# A nanobody interface with amoebiasin-1

## The starting interface

The starting design was a 125-residue nanobody modelled against amoebiasin-1 from Entamoeba histolytica.

Target sequence: MSLTEDNNNTTITIAKGENKEIILHGNPTTGYSWVVDSCEGLSNTVEYVADQHAPGICGCGGKYHIKITGTQTGEGKIVLVYRRPWAPNANDRTFTLKVNVQ

Starting nanobody: DVQLVESGGGLVQPGGSLRLSCAASGFTDDRYAMGWFRQAPGKEREFIGAILIRYQIKYYADSEQGRFTISRDNSKNTLYLQMNSLRPEDTAVYYCAKSREIPDNMMRSEGMDYWGQGTLVTVSS

Modelled complex:
């Protein structure tokens, strides 16, 4: 079961070695990307996939697929920031998830 | 000088797989994008996918979801494109590209500064 923006600032529990997917909307044609700011007790990968749209249409955005895996038992955490990677800003949008790894 | 050399193109049957390689040289930083584009006869270059090297974020066009995968071998400075379940409409010249710096929009050809010569992929029985 995938997590979304609605799960921001929540806590989940997973088994060690269990995978979870976070799906966040974004549009890298604006220069912004969901970037991992910190990741504790978990491993992660980040992939963006543009949403399906009519041929010839661009700039419509898509979804970031952030896959996490519990690597250390205990309290884990991942923080993502939606920012231009070269120009972080204190007001950039964030996503925070606490993950209890059992 | 920045050089990009594609290889691995060729003739493949529909439903087949092919892996393209892009050997890259002439740079040492990591604040750039590398990616794959293709151009079919009579069409504009089409974005396939790219990676932001420093952040290891991969970006894919919607039309290729699940069939094409980008990977990179840091030790060889080589970008790969794995193409599965190939169709006749995938017939095109495939280009490797690199930006000088992190581009505002890496999904457009205008965001890239260096281009390989291309490798032809033909999907036909």
């Amino acid at each position: 079961m995938s997590l979304t923006e609605d799960n921001n600032n929540t806590t989940i529990t997973i088994a060690k070695g269990e995978n979870k997917e976070i799906i966040l909307h974004g549009n890298p044609t604006t220069g912004y990307s969901w970037v991992v700011d910190s990741c504790e007790g978990l491993s992660n990968t980040v992939e963006y996939v543009a949403d399906q749209h009519a041929p010839g249409i661009c700039g419509c955005g898509g979804k970031y697929h952030i896959k996490i895996t519990g690597t250390q038992t205990g309290e884990g955490k991942i923080v993502l920031v939606y920012r231009r990677p070269w120009a972080p800003n204190a007001n950039d949008r964030t996503f925070t998830l606490k993950v209890n790894v059992q | 000088d920045v050089q990009l050399v594609e290889s691995g193109g060729g003739l493949v049957q529909p439903g087949g797989s092919l892996r393209l390689s892009c050997a890259a040289s002439g740079f040492t930083d990591d604040r750039y994008a590398m990616g794959w584009f293709r151009q079919a006869p009579g069409k504009e270059r089409e974005f396939i996918g790219a990676i932001l090297i420093r952040y290891q974020i991969k970006y894919y066009a919607d039309s290729e979801q699940g069939r094409f995968t980008i990977s990179r071998d840091n030790s060889k400075n080589t970008l790969y494109l794995q193409m599965n379940s190939l169709r006749p409409e995938d017939t095109a010249v495939y280009y490797c590209a690199k930006s000088r710096e992190i581009p505002d929009n890496m999904m457009r050809s205008e965001g890239m500064d260096y281009w390989g010569q291309g490798t032809l992929v033909t999907v036909s029985s």

All structures and outcomes were computed, and none was confirmed by experiment. Residues are numbered sequentially along each chain, without an antibody numbering scheme.

The nanobody's CDR2 and adjoining framework lay along a target strand. Binder K58 and Y60 made backbone hydrogen bonds spanning target V46, Y48 and A50, while binder Y55, I57 and Y59 rested on mostly hydrophobic side chains nearby. Binder D62 met target residues A50 to H53. CDR3 reached target T29, G31, Y48 and W86. Each mutant was made from the best design so far and compared with it.

## CDR3 between target W86 and Y48

The first mutant combined P to Y at position 103 with M to V at position 107. Binder P103 had only grazed target W86, and M107 had rested on target Y48. The pair scored far below the starting design and was dropped. No reliable binding pose emerged, so the loss could not be traced to a contact or assigned to either edit.

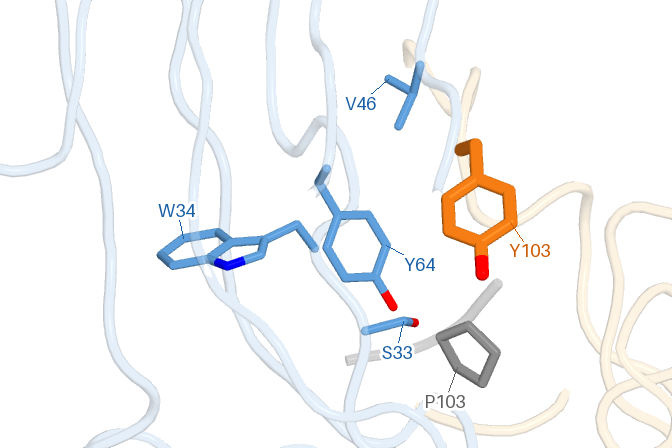
P to Y at position 103 near target S33, W34, V46 and Y64, with the old binder laid onto the new pose (old side chain gray, new one orange, target residues blue). The close-ups each come from a single predicted structure, whose polar contacts are dashed; the text follows the consensus of the predictions, so the two can differ.

The next edit, P to F at position 103, again replaced the proline at the edge of target W86. The score was essentially unchanged, and the proline stayed. F103 packed against W86, binder R31 also reached it, and binder L52 met target P85 and W86. However, binder I102 lost W86, D104 lost its backbone bond to target G31, and D62 lost target A50. The gains and losses probably offset each other.

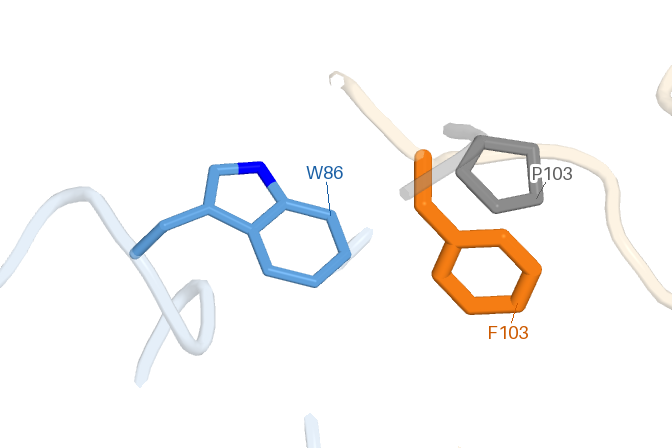
P to F at position 103, shown with target W86.

M to L at position 107 changed only the residue lying against target Y48. The result was a large predicted loss, and methionine was retained. The complex could not be placed with confidence. Branched leucine may have fitted poorly in CDR3 as the loop then stood, although no contacts were available to support this.

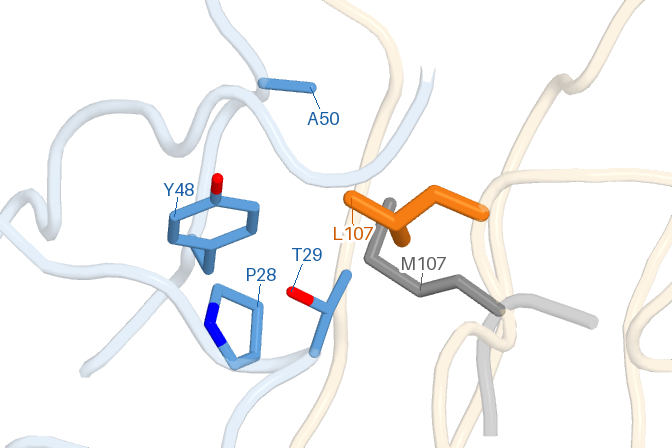
M to L at position 107, with target P28, T29, Y48 and A50.

D to A at position 104 shortened a residue whose backbone was hydrogen-bonded to target G31. This mutant was far inferior by the score and was discarded. It had no dependable pose. Alanine can make the same backbone bond, so that contact alone did not explain the result; a larger or more polar side chain may have helped the loop sit correctly.

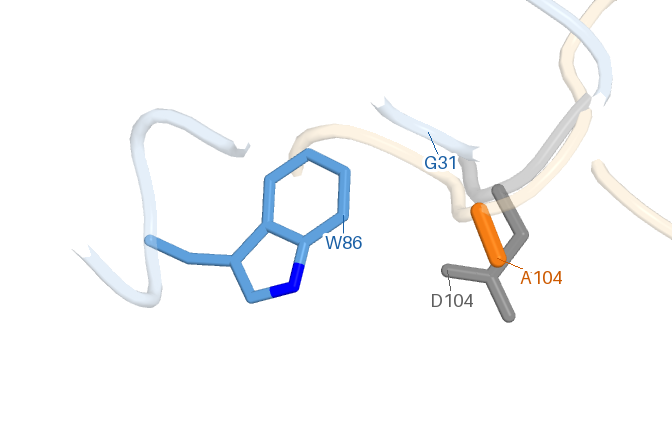
D to A at position 104, with target G31 and W86.

## CDR2 along the target strands

I to V at position 57 removed one carbon from a side chain that touched target V35 and V46. The mutant scored slightly above the starting design and became the best design so far. V57 kept target V46 and met Y64 in place of V35. Elsewhere, binder I102 gained target P85, while Y55 lost its hydrogen bond to the P85 backbone. Valine preserved the beta-branched shape that suits a strand and may have settled a little better, but the difference was small.

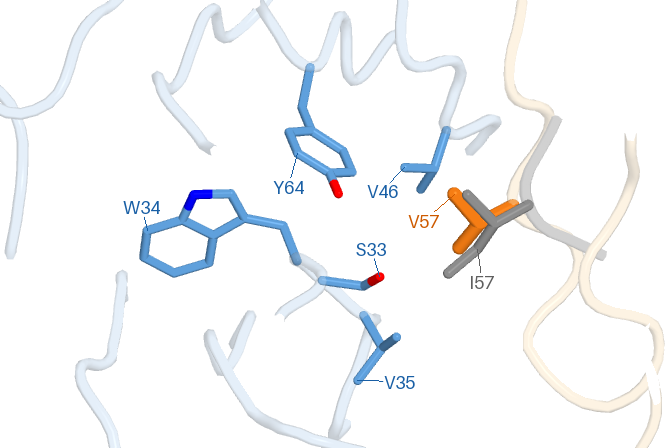
I to V at position 57, among target S33, W34, V35, V46 and Y64.

K to L at position 58 replaced a residue that paired its backbone with target V46 and Y48 and lay against E47. The edit was expected to reduce affinity sharply and was not kept. No trustworthy pose was obtained. Lysine's positive charge plausibly complemented the acidic E47 and helped align the strands, a role leucine could not fill.

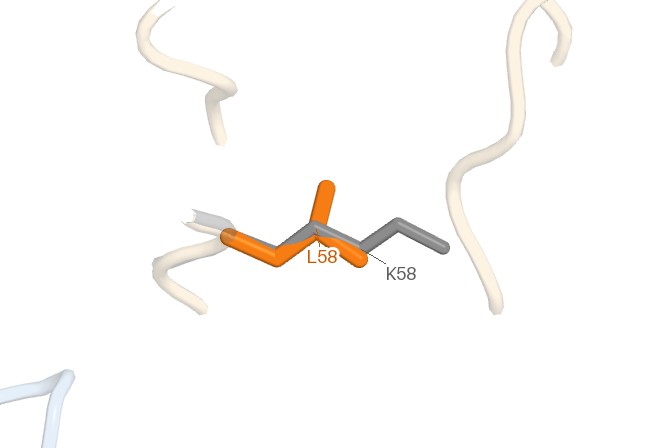
K to L at position 58, with the old binder laid onto the new pose and no target residue drawn.

Y to W at position 55 enlarged the aromatic residue that contacted target V35 and P85. It scored far below the best design so far, so tyrosine remained. The binding arrangement became uncertain, possibly because the wider indole did not fit the space the tyrosine had occupied.

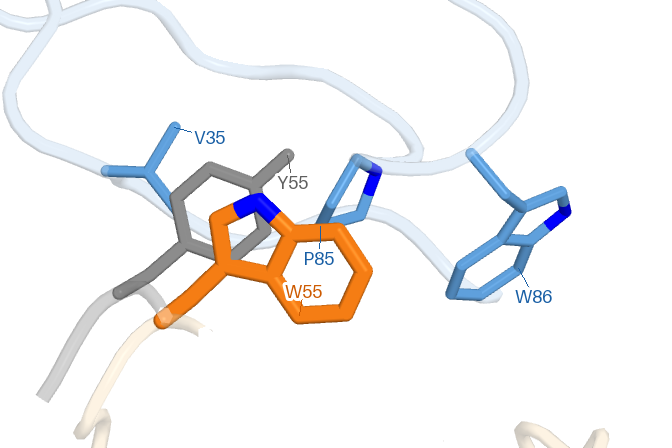
Y to W at position 55, with target V35, P85 and W86.

## Around target P28 and T29

N to L at position 105 put a hydrophobic side chain in place of an amide that touched target T29. A large predicted loss followed, and the edit was rejected. L105 made no consistent contact with the target. The framework contacts also changed: binder D62 stopped packing against target A50, D51 and Q52, while binder S63 met D51 and Q52 and hydrogen-bonded to the latter. These distant changes suggested that asparagine had helped set the orientation of the nanobody.

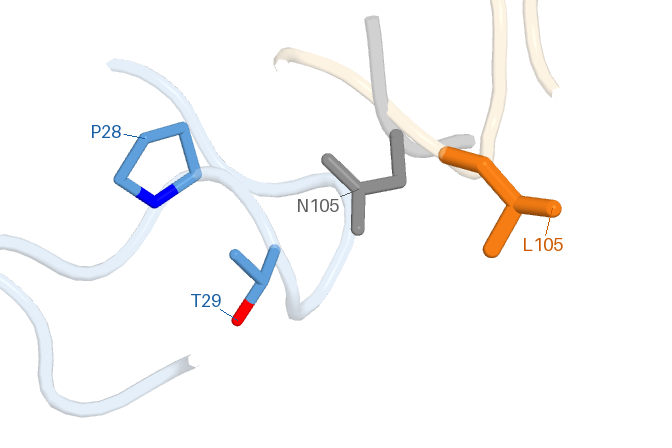
N to L at position 105, with target P28 and T29.

The following mutant paired V to I at position 57 with Y to M at position 59. V57 had touched target V46 and Y64; Y59 had contacted target P28, Y48 and Y64 and hydrogen-bonded to S33. The pair was far inferior by the score, gave no reliable pose and was set aside. Restoring isoleucine left this mutant differing from the starting design only at position 59, which pointed to methionine as the main cause. Its flexible, unbranched chain may have filled this hydrophobic site poorly.

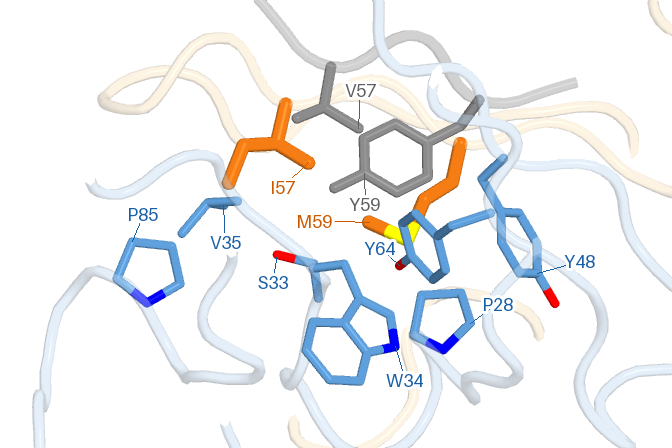
Y to M at position 59 and V to I at position 57, with target residues including P28, S33, V35, Y48 and Y64.

## The surfaces at target W86 and V46

D to R at position 104 reversed the charge of a residue that by then touched target W86 as well as bonding to the G31 backbone. The edit was expected to enhance affinity and was carried forward alongside V57. R104 packed against W86, although the G31 bond was not seen in this model. Arginine's long chain and flat, positively charged end suit a tryptophan ring, which offered a plausible reason why it outscored aspartate where alanine had not.

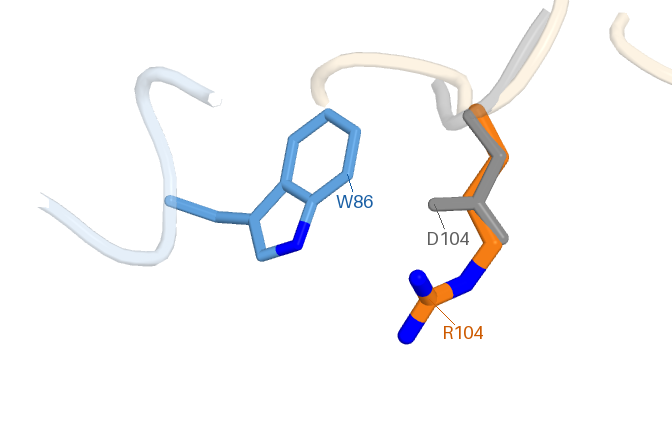
D to R at position 104, shown with target W86.

V to F at position 57 introduced a ring where valine had met target V46 and Y64. The mutant scored far below the best design so far, and valine was kept. Its pose could not be established. Since valine had slightly outscored isoleucine, the likeliest reading was that this site had little room for bulk.

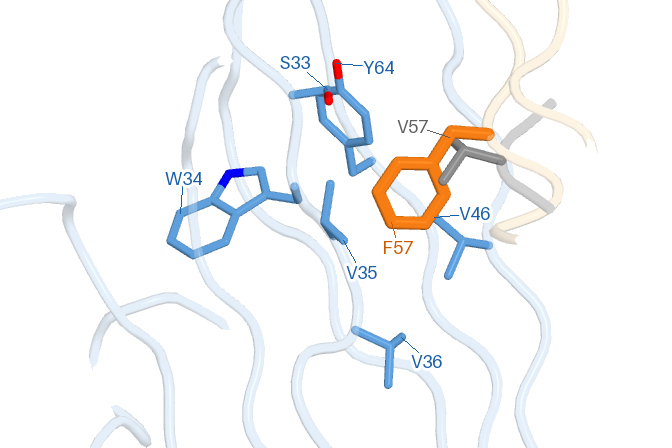
V to F at position 57, among target S33, W34, V35, V36, V46 and Y64.

## Contacts with target Y48 and the P85 loop

K to L at position 58 was then combined with M to L at position 107. K58 had bonded to the backbone of target V46 and Y48 and touched E47, while M107 had leaned on Y48. The predicted loss was large, and neither edit was adopted from this mutant. No convincing complex was modelled, as had happened with each edit alone. Having R104 in place did not rescue the pair.

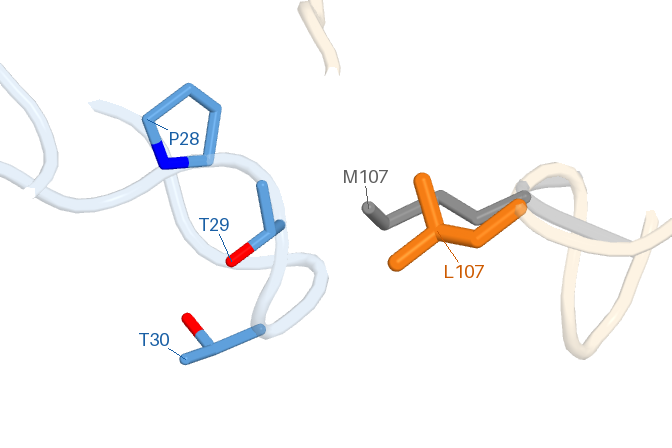
M to L at position 107 near target P28, T29 and T30, with the old binder laid onto the new pose.

Another mutant joined I to F at position 102 with M to L at position 107. I102 had contacted target P85 and W86, and M107 had contacted target Y48. This pair was superior by the score and became the best design so far. F102 kept both P85 and W86, whereas L107 lay against target P28 and T29 instead of Y48. An aromatic ring suits proline and tryptophan surfaces, and it may have positioned CDR3 so that leucine, unfavorable earlier, could fit. F102 was never tested alone, however, so the gain belonged to the pair.

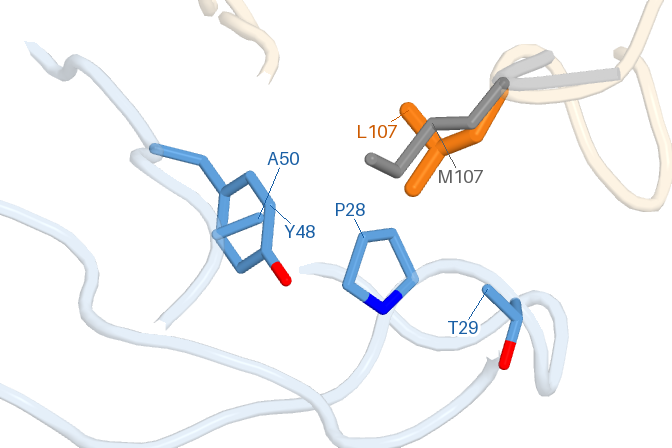
M to L at position 107, shown with target P28, T29, Y48 and A50.

Y to L at position 59 removed the ring that touched target P28, Y48 and Y64, along with the hydrogen bond to S33. The mutant scored about level with the best design so far, and tyrosine was retained. L59 still reached P28 and Y48, but neither it nor binder V57 touched target Y64. The ring and hydrogen bond thus appeared dispensable in this background. Branched leucine may have packed better than methionine, although the two were tested in different designs.

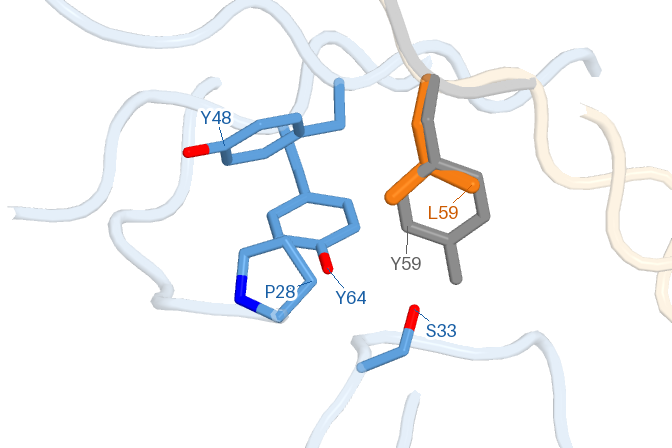
Y to L at position 59, with target P28, S33, Y48 and Y64.

## The interface as a whole

The best design overall carried I to V at position 57, I to F at position 102, D to R at position 104 and M to L at position 107. It scored far above the starting design, and its interface was predicted with confidence. In that model, binder R104 made the backbone bond to target G31, binder Q65 touched target V49, and D62 was no longer among the binder's contacts.

Final nanobody: DVQLVESGGGLVQPGGSLRLSCAASGFTDDRYAMGWFRQAPGKEREFIGAILIRYQVKYYADSEQGRFTISRDNSKNTLYLQMNSLRPEDTAVYYCAKSREFPRNMLRSEGMDYWGQGTLVTVSS

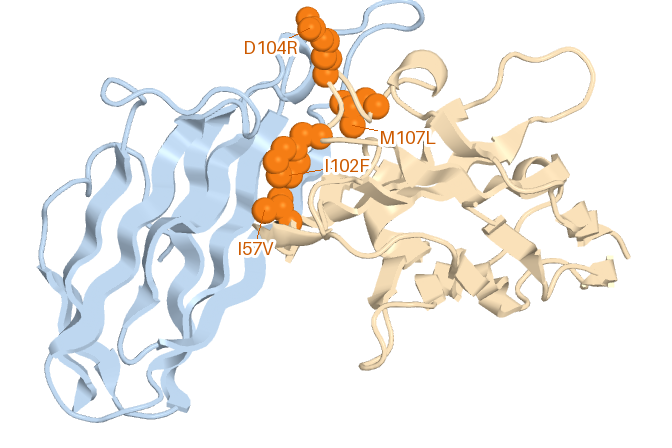
The final complex, with the target pale blue, the binder pale orange and side chains that differ from the start as orange spheres.

Against this target, the predictions favored backbone pairing of binder K58 and Y60 with the target strand from V46 to A50, with lysine beside target E47. Around that pairing they favored tyrosine at binder position 55, a small beta-branched residue at 57, and tyrosine or leucine at 59 to cover target P28 and Y48. In CDR3 they favored arginine at 104 against target W86, asparagine at 105 against target T29, and the combination of phenylalanine at 102 on target P85 and W86 with leucine at 107 on target P28 and T29.

The predictions argued against tryptophan at binder position 55, phenylalanine at 57, leucine at 58 or 105, methionine at 59 and alanine at 104. Replacing methionine at 107 scored well only when leucine arrived together with phenylalanine at 102.